Tuning a minibinder against a Streptomyces MpaB family oxygenase

A tryptophan, with two arginines and a phenylalanine as helical neighbours, marks the site on our target, a Streptomyces oxygenase of the MpaB family. The binder has 78 residues and meets the site with its first and third helices. All structures and outcomes here are model predictions rather than experimental results.

Target, possibly one domain of the protein: MGRYSRLREIRRMDPARDCAEILRLMSRYEFPWDFRQGLGVAFLRDYGVPRISVLPDRTQEFERNGQKRYDDTVLFGYEMTAEGFESERAREAARRLNRIHARYRIPNEDYLYVLATTVVGPKRWIDRFGWRPLCPQEVRAMAEAARRTAALMGIAGAPETYEGFEELLD

Starting binder: LSKKVIALAIRLYKVIEEILKDPSDDDEKYISQLKSLLNEAKSMYKNASDDDEEDKELLEDMISMMEEIIKRLEEKLQ

In silico complex, binder last:
């Protein structure tokens, strides 16, 4: 029952099949604070995209009084993974996000860039500041989850690997 | 959101990117850079009107993030 027992469990999982469960373990148990901080960095980077930075409704679409912007990002990630990517819960979360964005004419490449920041940001943050580096299964699960999120949202061209997402940001 | 708050956010994420990519651990430089940005963010927050709620929310998030990174970098130096 050591501090590494969940890592050993994750190393036995299949990222392609189990990516939602791996992300839940990562975000809720292994790195609850640092995963969220990494998403916060991704959010700041998105302000560097001009078409994204003029979306005031993006910051207030849920109208949650007192809730911080990082909480909105975490909530969407939670809903996408809670019952698996093929669940009605994941489809409803994607529809809600797409309705928020429908007011704006955001090209696919900007969506893809933003998606990539949500993969690369947490990965780099956890490797730098987390209590351990991410294992290959965790990195692959993050990339697979992003690819499945892209499919739910209708974003084309999502890469299959972390390295592919990293190249999108370069 | 005002353009100056967005510009501060862009400057902040660029510093954070350097921190996350730099294997040399030049943490004293990064602490100094972050403290300068933190002071700018705090000044903007203090001068923001109550009608600038979106600005204040983003500034609060940036301030919290900078304080956390500074704390972690300073702990490593001890």

Each design mutates the best binder so far, the incumbent, and is compared with it. Mutated residues are always the binder's, and their contact partners the target's.

What follows from L to M at position 12, E to Y at 54 and R to K at 72? L12 rests on L44, and E54 grazes P56. R72 forms a salt bridge with D34, lies against F129 and hydrogen-bonds to its backbone.

Result: Reduced predicted binding. M12 keeps L44 and Y54 finds E63. K72 touches W125 and F129 but loses both polar links, perhaps because lysine lacks arginine's reach and forked tip.

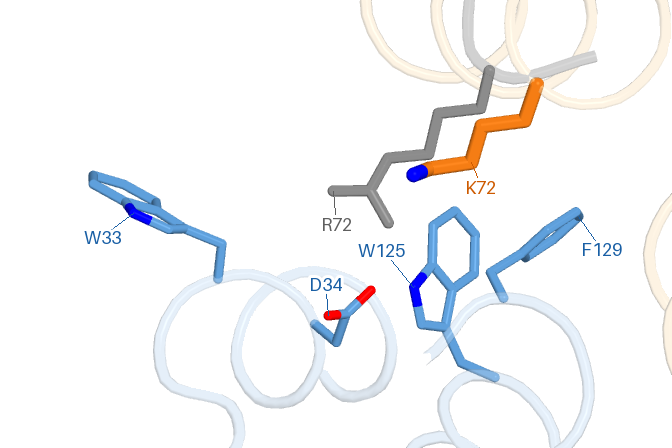
R to K at position 72 beside target W33, D34, W125 and F129, with the old side chain gray, the new orange and the target blue. The close-ups each come from a single predicted structure, whose polar contacts are dashed; the description keeps to bonds found in a majority of the models.

What would you predict for L to Y at position 20, E to M at 54 and I to W at 69? L20 nestles among R124, W125, R128 and F129, E54 skims P56, and I69 touches W125.

Result: Probably much weaker engagement. W69 adds F129 and M54 has no steady partner. Y20 leaves leucine's niche for V41, suggesting that the ring fits poorly.

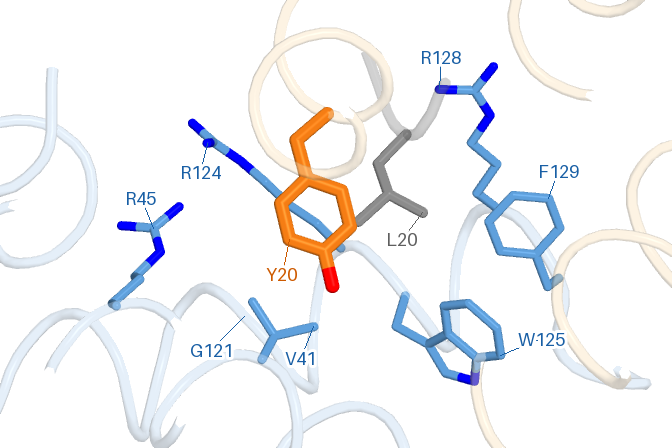
L to Y at position 20, near target V41, R124, W125, R128 and F129.

Would I to L at position 10, L to F at 58 and M to N at 62 disrupt binding? The old residues touch G48, Y47 and L44, respectively.

Result: No, predicted binding looks undisturbed. L10 only brushes L44, F58 brushes Q67, and N62 has no steady contact. The binder shifts, and new contacts with E63 and W125 may compensate.

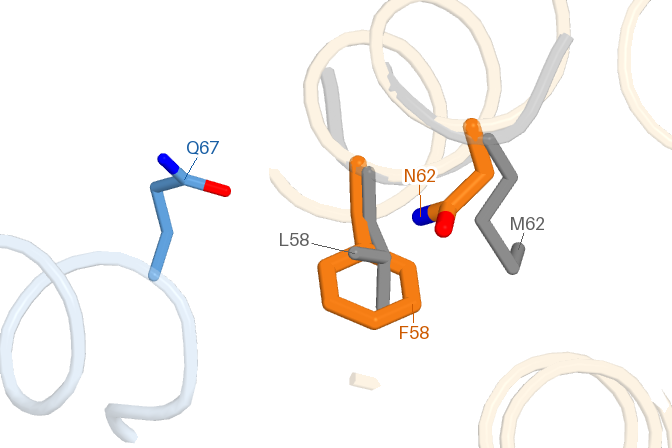
L to F at position 58 and M to N at 62, near target Q67, with the old binder overlaid on the new pose.

Do L to W at position 20 and R to H at 72 loosen the binder's hold? L20 occupies its niche beside W125, while R72 links D34 and F129.

Result: Yes, the modelled hold is greatly reduced. The pose moves, and W20 touches V41, G121, R124 and W125 but misses R128 and F129. H72 meets W33 and F129 without arginine's polar links. Either mutation could be responsible.

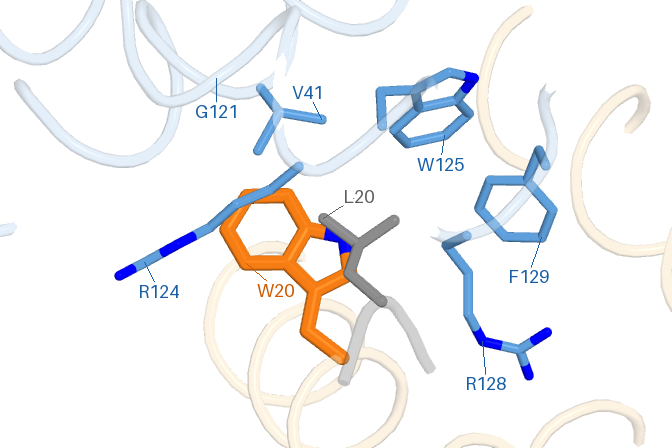
L to W at position 20, with target V41, G121, R124, W125, R128 and F129.

Keep, cut or indifferent: D to N at position 27, K to R at 56 and M to I at 65? D27 pairs with R128, K56 has no steady partner, and M65 covers G40, V41 and L44.

Result: Keep; predicted binding improves, and this becomes the incumbent. N27 hydrogen-bonds to R128, R56 stays free, and I65 sits on G40. The binder's E68 gains a hydrogen bond to W33 and contact with W125. Compact isoleucine may let the helix settle better, though no mutation is tested alone.

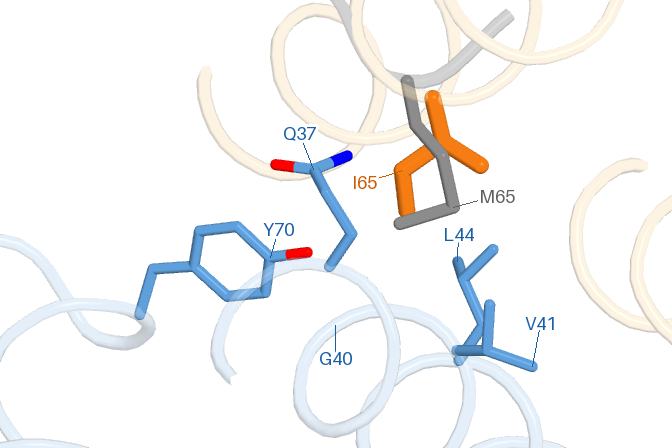
M to I at position 65, among target Q37, G40, V41, L44 and Y70.

What do I to N at position 10 and E to Q at 17 do to binding? I10 lies on G48, and E17 bridges R45 and R124.

Result: Nothing notable; predicted binding holds steady, so the incumbent stays. N10 keeps G48, and Q17 hydrogen-bonds to R124. A neutral polar group seems tolerable at 17.

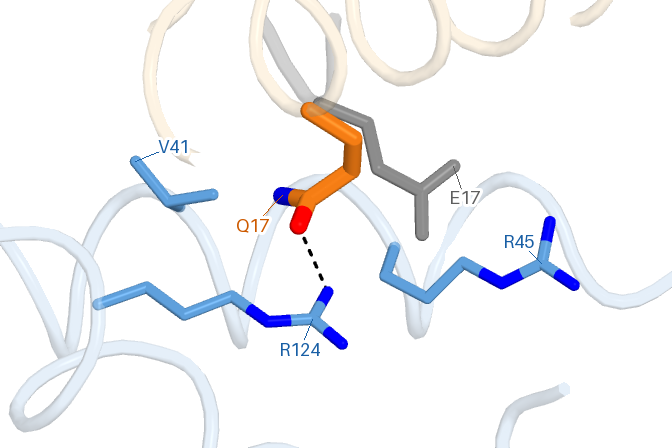
E to Q at position 17, near target V41, R45 and R124.

What is the consequence of Y to F at position 13 and R to I at 72? Y13 leans on L44 and R45, and R72 ties D34 to F129.

Result: Sharply reduced predicted binding. F13 keeps both partners. I72 still touches F129, but its side chain cannot make polar bonds, and the binder's I69 and L73 lose F129. Position 72 is the likelier cause.

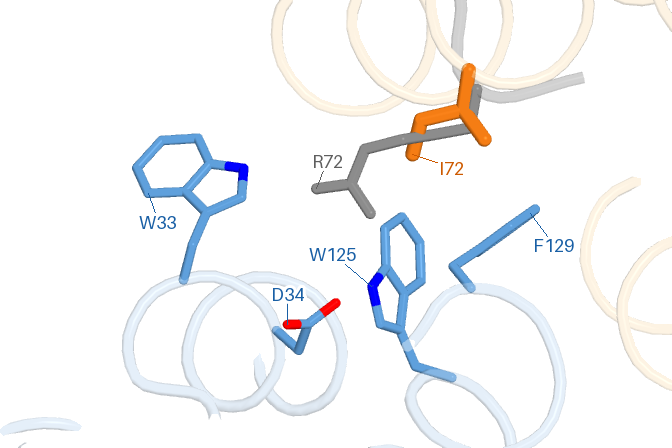
R to I at position 72, beside target W33, D34, W125 and F129.

How should L to Y at position 58 and E to F at 68 affect engagement? L58 touches Y47, while E68 hydrogen-bonds to W33 and lies against it and W125.

Result: Probably far weaker engagement. Y58 moves to L44, and F68 meets W33, W125 and F129 without the hydrogen bond. The pose shifts and the binder's R72 loses D34, so the added bulk may displace better interactions.

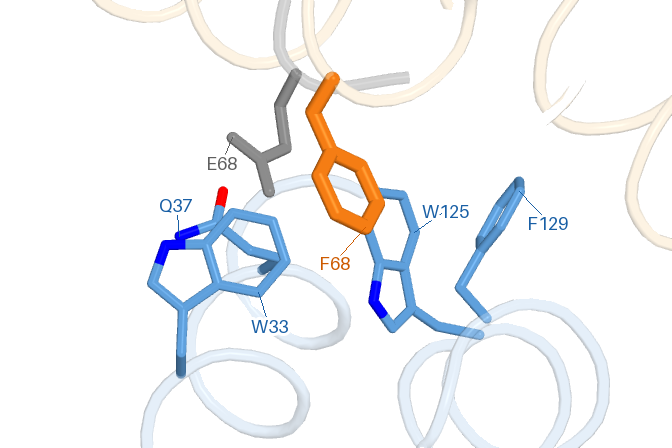
E to F at position 68, with target W33, Q37, W125 and F129.

Would R to M at position 72 and L to E at 73 disrupt binding? Both old residues touch F129, and R72 also bonds to its backbone and to D34.

Result: Yes, predicted binding is badly disrupted. M72 lies against W33, W125 and F129, E73 pairs with R128, and the binder's E68 loses its W33 hydrogen bond. The new salt bridge apparently cannot repay these losses.

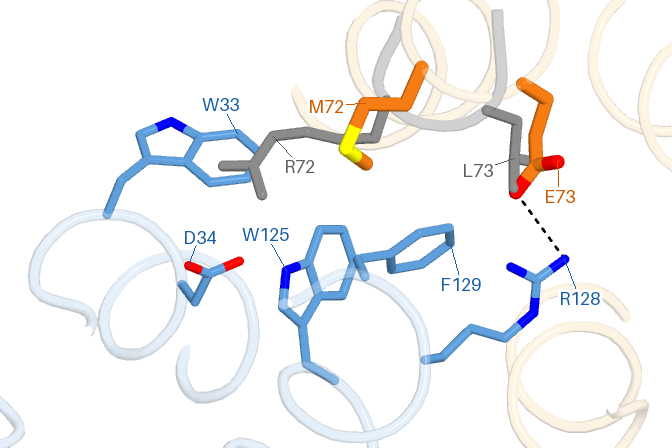
R to M at position 72 and L to E at 73, near target W33, D34, W125, R128 and F129.

Do I to L at position 10, I to P at 19 and L to V at 58 reduce the hold? I10 touches G48, I19's backbone hydrogen-bonds to R128, and L58 touches Y47.

Result: Yes, the computed hold is much weaker. L10 and V58 keep their partners, but P19 hardly reaches R128. Proline may distort the first helix, which also loses its salt bridge to R45.

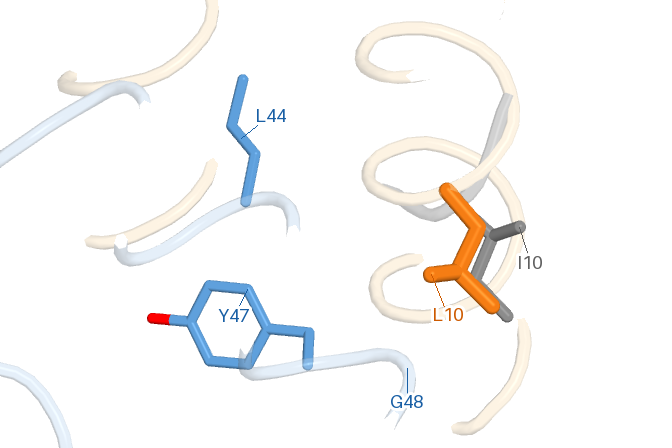
I to L at position 10, beside target L44, Y47 and G48.

What is your call on K to M at position 21, E to R at 68 and L to P at 73? K21 lies against the like-charged R124, E68 engages W33 and W125, and L73 touches F129.

Result: Cut; predicted binding worsens greatly. M21 only grazes R124, and P73 loses contact. R68 bonds to Q37 and takes over D34 and the F129 backbone from the binder's R72. That rivalry, or proline straining the helix, could explain the drop.

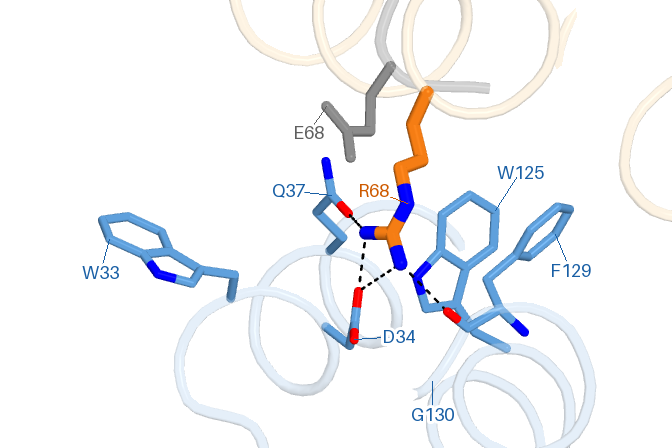
E to R at position 68, among target W33, D34, Q37, W125 and F129.

What do L to M at position 20 and D to A at 22 do? L20 contacts R124, W125, R128 and F129, while D22 skims R128 from a loop.

Result: They are predicted to weaken binding. A22 has no steady partner, and M20 keeps only R124 and W125. Like both aromatic replacements, methionine misses R128 and F129, suggesting that leucine's branched shape matters.

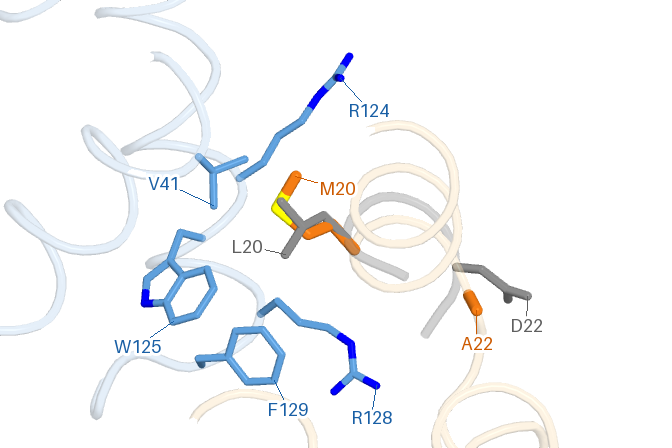
L to M at position 20 and D to A at 22, near target V41, R124, W125, R128 and F129.

What comes of Y to F at position 13, L to Q at 58 and I to L at 65? Y13 touches L44 and R45, L58 touches Y47, and I65 touches G40.

Result: Greatly reduced predicted binding. F13 keeps its partners, Q58 adds a hydrogen bond to Y47, and L65 moves to V41 and W125. The binder's E68 loses its W33 bond and I69 loses F129, but the contacts single out no culprit.

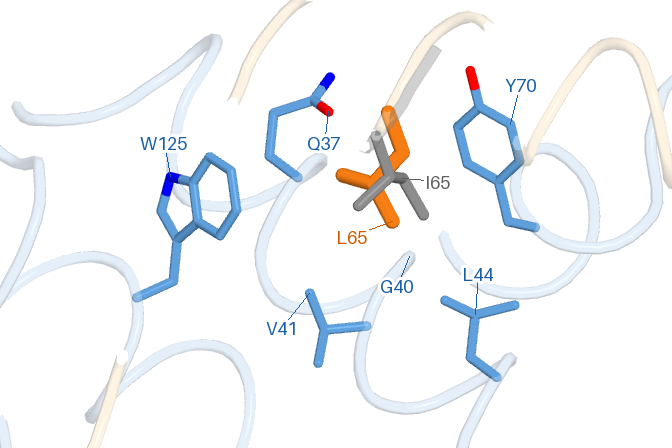
I to L at position 65, with target G40, V41, L44 and W125.

What would you expect from L to R at position 12 and L to Q at 73? These leucines rest on L44 and F129, respectively.

Result: Probably much weaker engagement. Q73 keeps F129, but R12 scarcely meets L44 and the pose shifts. A long, charged side chain may be awkward beside this hydrophobic residue.

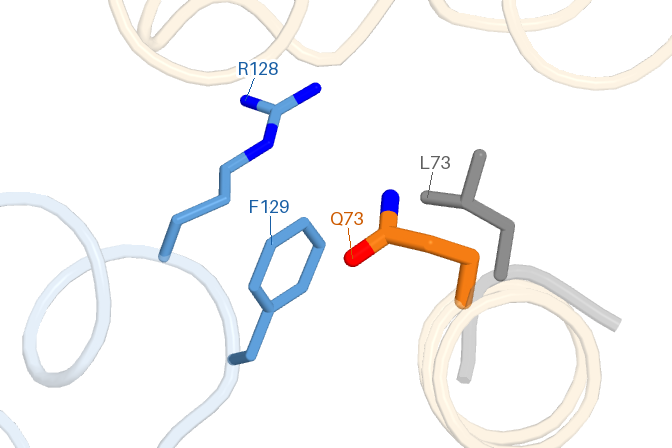
L to Q at position 73, near target R128 and F129.

Would L to A at position 12 and E to D at 17 disrupt binding? L12 lies on L44, and E17 pairs with R45 and R124.

Result: No, they enhance predicted binding, giving a new incumbent. A12 only brushes L44, while D17 keeps both salt bridges. Shorter side chains may allow a closer fit, though their separate contributions are unknown.

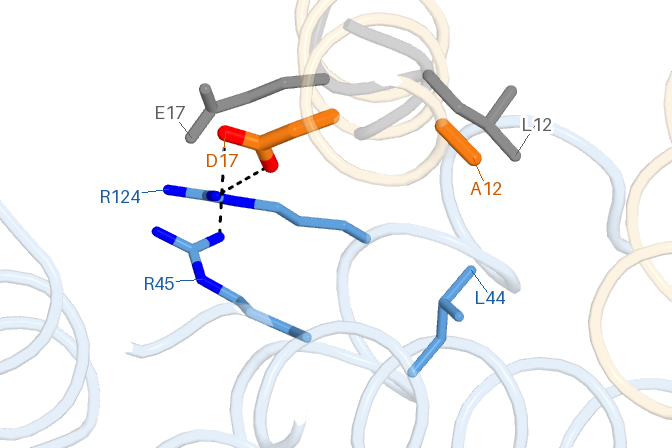
L to A at position 12 and E to D at 17, beside target L44, R45 and R124.

Do K to P at position 21, D to E at 25 and S to G at 49 loosen the hold? K21 presses on R124, D25 grazes R128, and S49 has no steady partner.

Result: No, the modelled hold is about the same, and the incumbent stays. P21 just reaches R124, while E25 and G49 make no steady contact. Relief from charge repulsion may offset the lost packing.

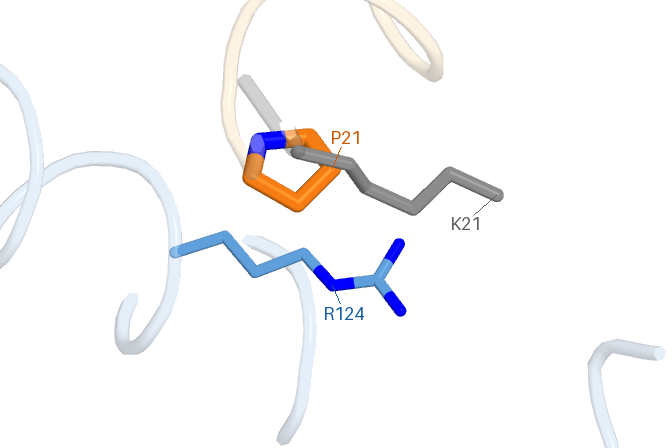
K to P at position 21, next to target R124.

The best design overall, predicted to bind better than the start through a confidently modelled interface, carries five mutations: L to A at position 12, E to D at 17, D to N at 27, K to R at 56 and M to I at 65.

Final binder: LSKKVIALAIRAYKVIDEILKDPSDDNEKYISQLKSLLNEAKSMYKNASDDDEEDRELLEDMISIMEEIIKRLEEKLQ

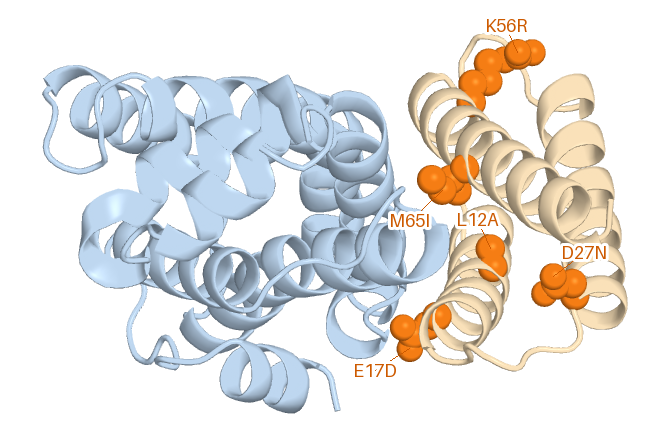
The final complex, with the target pale blue, the binder pale orange and the mutated side chains as orange spheres.

The predictions favor leucine at binder position 20, tucked among target R124, W125, R128 and F129, and arginine at 72, linking D34 to the F129 backbone. Every design replacing either fares worse, though always with other mutations present. Around them, the favored choices are glutamate at 68 for W33, hydrophobic residues at 69 and 73 for F129, and tyrosine at 13 over L44 and R45. Compact side chains also suit: alanine at 12, isoleucine at 65 and aspartate at 17, between the target's R45 and R124.

Positions 10 and 21 look more forgiving. The predictions discourage aromatic rings at 20 and 68, arginine at 12 or 68, and proline at the helical positions 19 and 73. Above all, they favor preserving the links to D34 and F129 over collecting new contacts.